# Mutations in an antibody Fv against a Chloroflexota RelE/ParE family toxin

Target, a type II toxin-antitoxin system RelE/ParE family toxin from Chloroflexota: MYQLKLTSRAQRQLDKLPAEDLGRIVAALQQLGGNPRPSGAKKLRGSIYRIRVGDWRIIYAVLDKDNLIIVGKIARRSKDTYDRMKDLF

Starting Fv: VH: QVQLVQSGAEVKKPGASVKVSCKGSGYTSNLYSFHWVRQAPGQRLEWIGEILLFNGVTRYNQKFKGRVTLTVDISASTAYMELSSLRSEDTAVYYCARSYLFNYEFDIWGQGTLVTVSS VL: DVVMTQSPLSLPVTPGEPASISCRSSQSLLTSLGLNFLNWYLQKPGQSPQLLIYGASNRASGVPDRFSGSGSGTDFTLKISRVEAEDVGVYYCMQDLKLPLTFGQGTKVEIK

The site on the toxin combined strand residues (Gln3 to Leu6, Leu63, Leu68, Ile70) with a helical surface where Leu14, Leu22, Val26 and Leu29 lay among the polar Gln11, Asp15 and Gln30. The heavy chain covered the helical surface and reached the first strand, while the light chain lay mainly over the strands.

Antibody residues are labelled heavy or light and numbered sequentially along each chain; all others belong to the target. Every structure, and every gain, loss or lack of change described here, was computed rather than measured. Each variant was compared with the baseline, the best design up to that point.

## Light p.Ser32Leu

Light Ser32, in CDR-L1, only grazed target Leu63. With leucine in its place, predicted binding was unchanged. The larger side chain made no better contact, suggesting that this position was too peripheral to benefit from added hydrophobic surface.

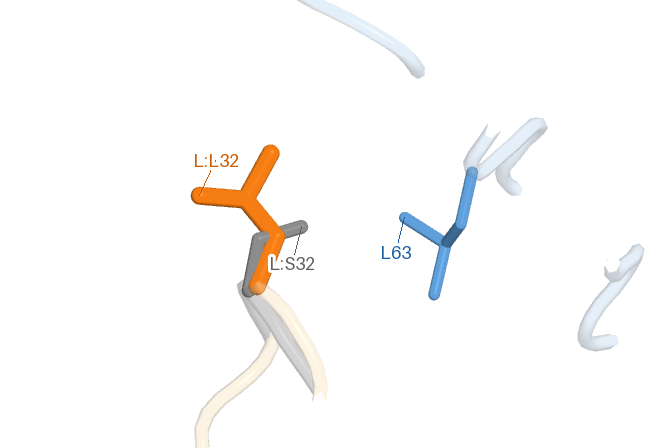
Light p.Ser32Leu, with the old side chain in gray, the new one in orange and target Leu63 in blue. Here and below, any dashes link polar atoms that lie close in one sampled model; the description keeps to bonds found in a majority of the models.

## Heavy p.Leu52Val

Heavy Leu52, in CDR-H2, made marginal contact with target Gln30. The valine variant ranked about the same and was not kept. Valine also just reached Gln30, so side-chain length seemed to matter little. Elsewhere, light Leu97 gained a backbone hydrogen bond to Gln3.

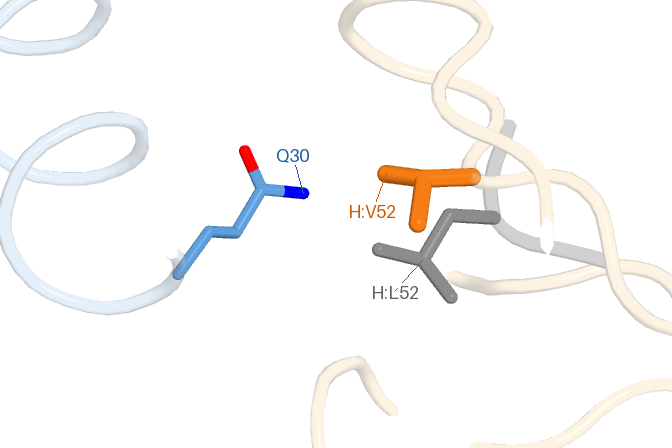
Heavy p.Leu52Val beside target Gln30.

## Heavy p.Phe102Leu

Heavy Phe102, in CDR-H3, rested against target Leu4, Leu6, Leu29 and Gln30. Leucine here was predicted to diminish binding. It retained the leucine contacts but lost Gln30, and heavy Phe54 came away from Leu22. The aromatic ring probably filled the space between strand and helix more completely.

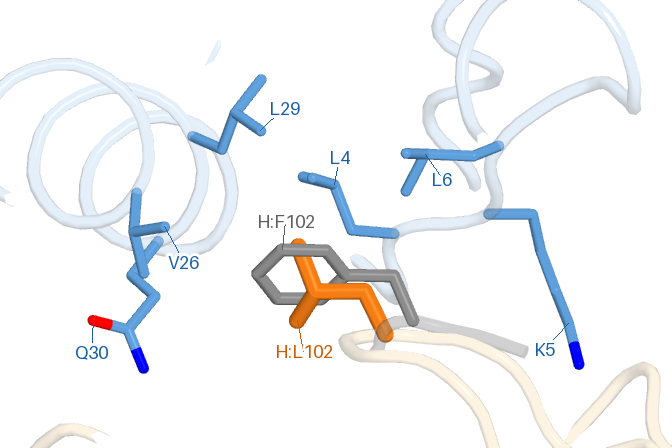
Heavy p.Phe102Leu among target Leu4, Lys5, Leu6, Val26, Leu29 and Gln30.

## Heavy p.Leu101Glu

Heavy Leu101, in CDR-H3, lightly touched target Gln11 and Val26. The glutamate variant ranked worse. Glutamate formed a hydrogen bond to Gln30, and heavy Asn103 formed one to Gln11, but heavy Phe54 lost Leu22. The cost of placing a charge beside a hydrophobic patch may have outweighed the new bonds.

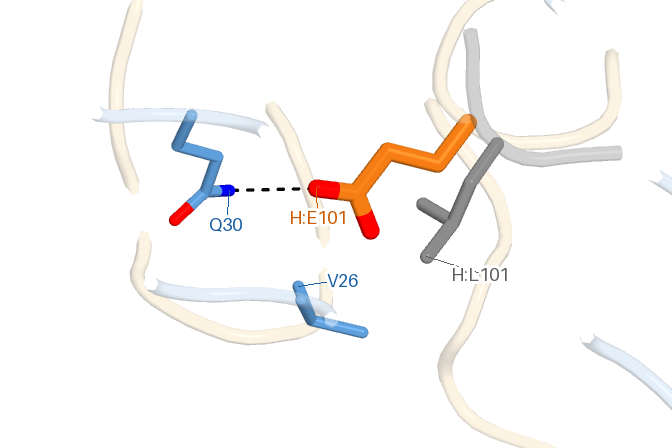
Heavy p.Leu101Glu with target Val26 and Gln30.

## Heavy p.Val57Ala

Heavy Val57, in CDR-H2, sat just within reach of target Gln30. Trimming it to alanine left predicted binding unchanged, and the baseline stood. The contact remained faint, consistent with a minor role for this side chain, while light Leu97 gained a backbone hydrogen bond to Gln3.

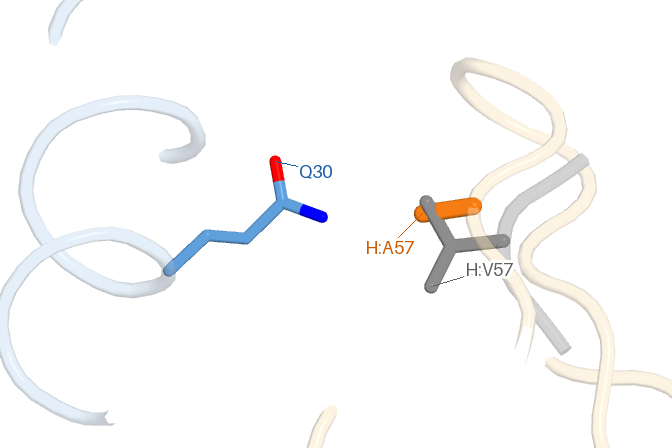
Heavy p.Val57Ala beside target Gln30.

## Light p.Thr31Phe

Light Thr31, in CDR-L1, brushed target Leu63, Asp66 and Leu68. With phenylalanine, the design ranked far worse. The complex could not be modelled reliably, so no new contacts could be assigned. One possibility was that the ring was too bulky for the available space.

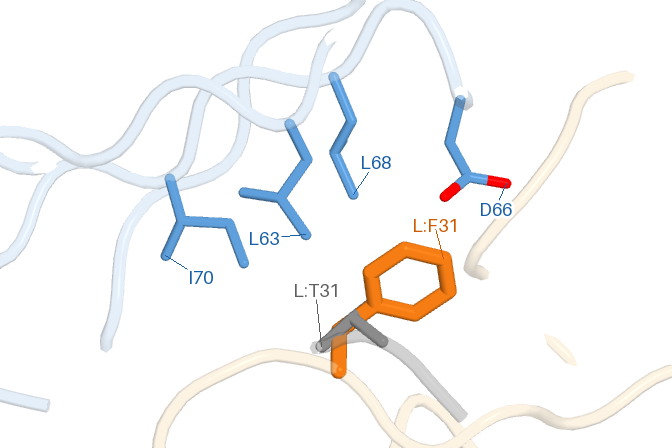
Light p.Thr31Phe with target Leu63, Asp66, Leu68 and Ile70.

## Heavy p.Tyr100Arg

Heavy Tyr100, in CDR-H3, lay against target Gln11. Arginine was predicted to boost binding, and this variant became the baseline. The new side chain kept the Gln11 contact and added a salt bridge to Asp15, a likely source of the gain. Packing also appeared between heavy Leu101 and Leu14, heavy Phe102 and Val26, and light Thr31 and Leu68.

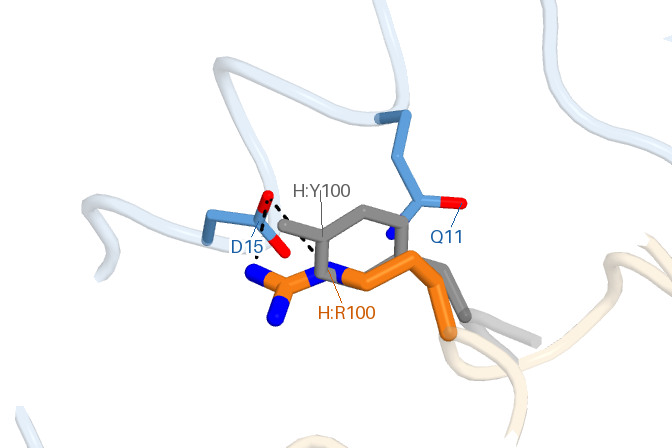
Heavy p.Tyr100Arg with target Gln11 and Asp15.

## Heavy p.Arg100Ser

Heavy Arg100 contacted target Gln11 and paired with Asp15. The serine variant was expected to be a weaker binder. Serine scarcely reached Gln11 and appeared too short to engage Asp15. Light Thr31 also shifted its contacts from Asp66 and Leu68 to Leu63.

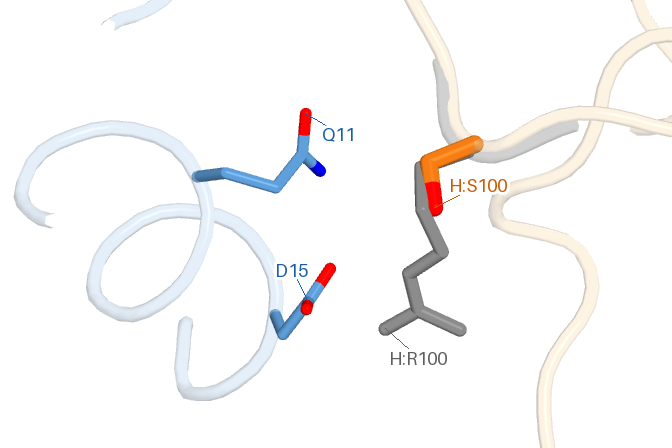
Heavy p.Arg100Ser with target Gln11 and Asp15.

## Heavy p.Phe102Leu

In the baseline carrying heavy Arg100, heavy Phe102 touched target Val26 as well as Leu4, Leu6, Leu29 and Gln30. Predicted binding was greatly reduced by leucine. Both Val26 and Gln30 dropped out of contact. The penalty may have been larger than before because the ring was more extensively packed in this background.

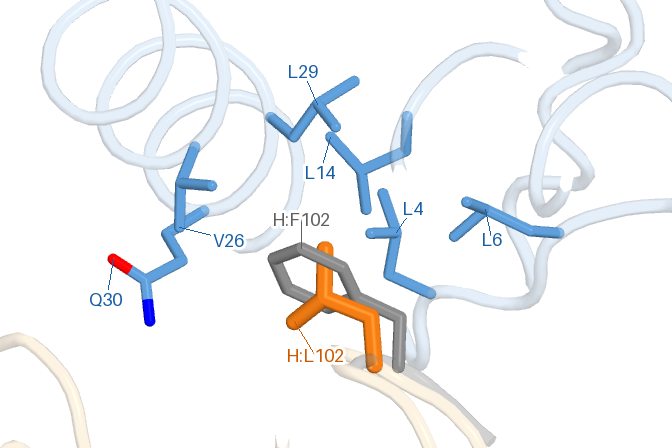
Heavy p.Phe102Leu among target Leu4, Leu6, Leu14, Val26, Leu29 and Gln30.

## Heavy p.Tyr104Ser

Heavy Tyr104, in CDR-H3, had contacted target Gln3 at the start and now lay against Lys5. Serine was predicted to stabilize the complex and was carried forward alongside heavy Arg100.

Serine itself hardly touched Lys5, but heavy Asn103 gained a hydrogen bond to the Leu6 backbone, heavy Leu31 met Leu14, and heavy Leu101 moved from Leu14 to Val26. Heavy Phe102 lost Val26, and light Thr31 lost Asp66. The benefit was probably indirect, with removal of the ring letting the loop settle differently.

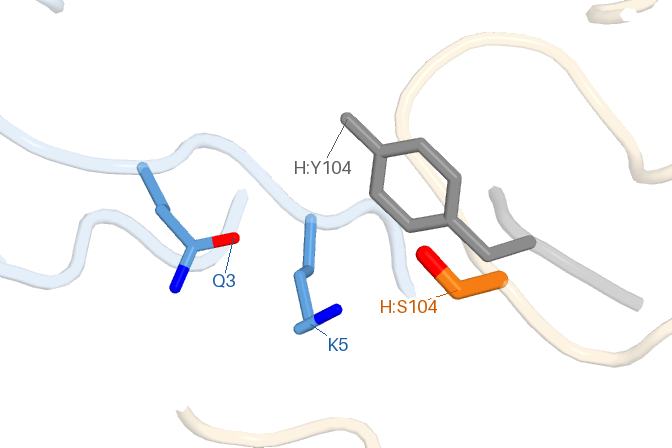
Heavy p.Tyr104Ser with target Gln3 and Lys5.

## Light p.Phe37Leu

Light Phe37, in CDR-L1, covered target Lys5, Leu68 and Ile70. Leucine was predicted to destabilize the complex. It reached only Lys5, suggesting that a broad ring was needed to span the strands. Contacts shifted elsewhere too: heavy Phe102 gained Leu14, for example, while heavy Asn103 lost its bond to Leu6.

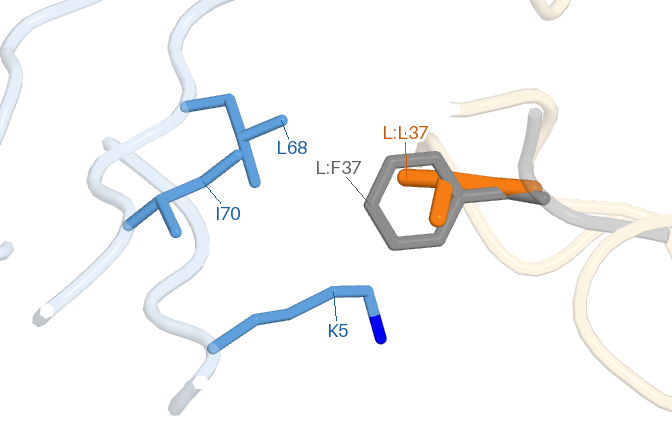
Light p.Phe37Leu with target Lys5, Leu68 and Ile70.

## Heavy p.Arg100Tyr

With heavy Ser104 in place, heavy Arg100 still touched target Gln11 and formed its salt bridge to Asp15. Returning it to tyrosine ranked better and set a new baseline.

Tyrosine now packed against Leu6, Gln11, Leu14 and Asp15, with hydrogen bonds to Asp15 and the Gln11 backbone. Light Leu97 gained contact with Asp66, and light Leu33 lost Ile70. Because tyrosine had originally packed only against Gln11, the smaller residue at heavy position 104 probably allowed the closer fit and so reversed the earlier preference.

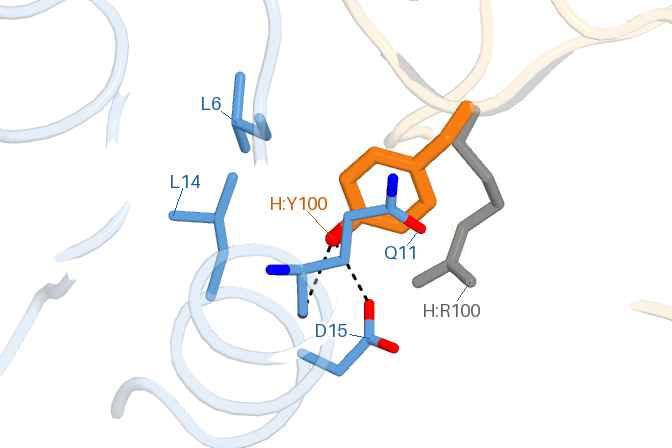
Heavy p.Arg100Tyr among target Leu6, Gln11, Leu14 and Asp15.

## Heavy p.Arg59Leu

Heavy Arg59, in CDR-H2, formed a hydrogen bond to target Gln3. Predicted binding was unchanged with leucine, which was not adopted. It made no persistent target contact, while heavy Ser104 gained a hydrogen bond to Lys5. The lost bond may have been worth little, or been offset by the new one.

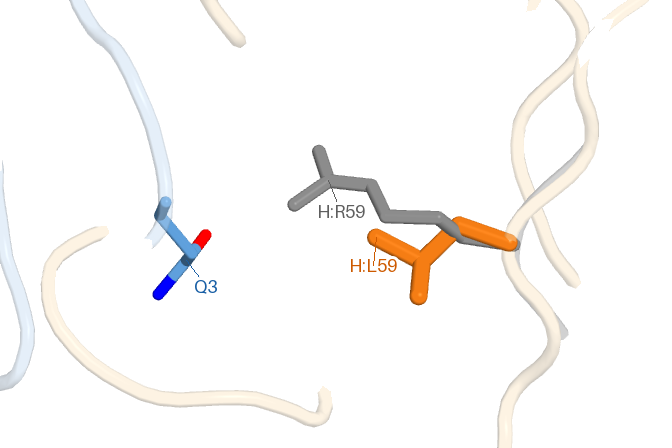
Heavy p.Arg59Leu beside target Gln3.

## Light p.Lys98Arg

Light Lys98, in CDR-L3, skimmed target Gln3, Lys65 and Asp66. The arginine variant ranked about level with the baseline, so lysine stayed. Arginine formed a salt bridge to Asp66, but the pair may have been too exposed to water to add much.

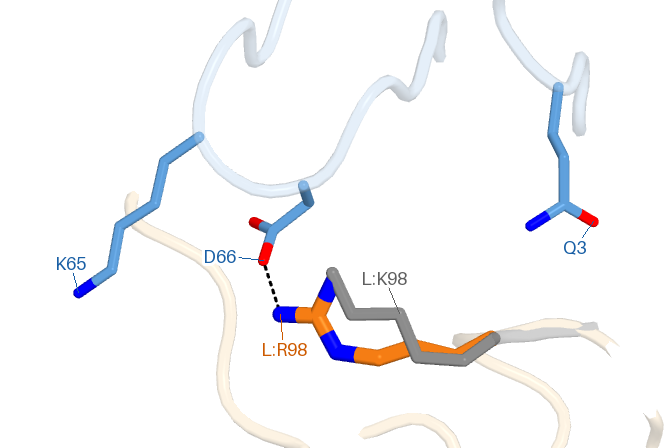
Light p.Lys98Arg with target Gln3, Lys65 and Asp66.

## Heavy p.Tyr100Leu

Heavy Tyr100 contacted target Leu6, Gln11, Leu14 and Asp15 through packing and hydrogen bonds. Leucine was expected to give a weaker binder. Only packing against Gln11 survived, presumably because leucine lacked both the reach of the ring and its hydroxyl group.

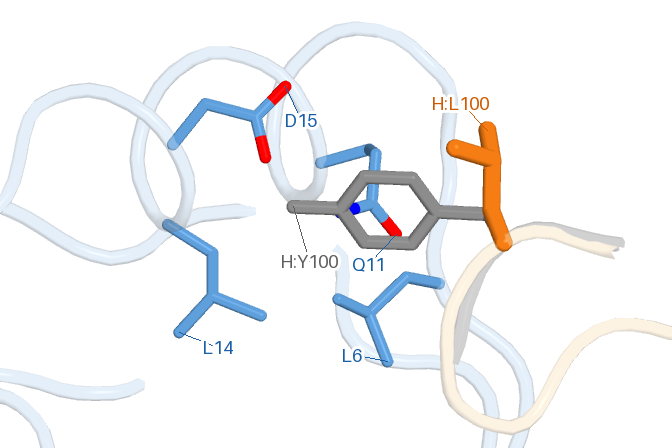
Heavy p.Tyr100Leu among target Leu6, Gln11, Leu14 and Asp15.

## The resulting design

The best design overall was the baseline set by heavy p.Arg100Tyr: VH: QVQLVQSGAEVKKPGASVKVSCKGSGYTSNLYSFHWVRQAPGQRLEWIGEILLFNGVTRYNQKFKGRVTLTVDISASTAYMELSSLRSEDTAVYYCARSYLFNSEFDIWGQGTLVTVSS VL: DVVMTQSPLSLPVTPGEPASISCRSSQSLLTSLGLNFLNWYLQKPGQSPQLLIYGASNRASGVPDRFSGSGSGTDFTLKISRVEAEDVGVYYCMQDLKLPLTFGQGTKVEIK

Because heavy position 100 had returned to tyrosine, this design differed from the start only by heavy p.Tyr104Ser. It nevertheless ranked far better, and its interface was predicted with confidence.

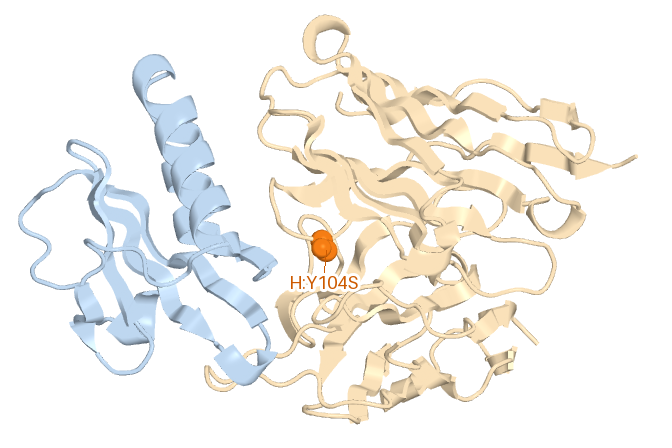
The final complex, with the target in pale blue, the Fv in pale orange and the side chain changed by heavy p.Tyr104Ser as orange spheres.

## What the predictions favored

Aromatic side chains carried much of the modelled interface. Heavy Phe102 lay against target Leu4, Leu6 and Leu29, light Phe37 spanned Lys5, Leu68 and Ile70, and heavy Tyr100 reached from Leu6 to Asp15. Leucine ranked worse at each position. At heavy position 100, every comparison favored the residue that engaged Asp15 or, when both did, the one that packed more broadly. The best combination was tyrosine there with a small serine at heavy position 104.

Around this core, heavy Leu31, heavy Phe54 and light Leu33 supplied hydrophobic contacts, while heavy Asn55, heavy Asn103 and the backbone of light CDR-L3 supplied hydrogen bonds, although these contributions were not tested directly. The mutations tried at heavy positions 52, 57 and 59 and light positions 32 and 98 were neutral, even when a hydrogen bond or salt bridge came or went.

Overall, the predictions favored keeping the aromatic core intact and avoiding a negative charge at heavy position 101 or a bulky ring at light position 31 or heavy position 104.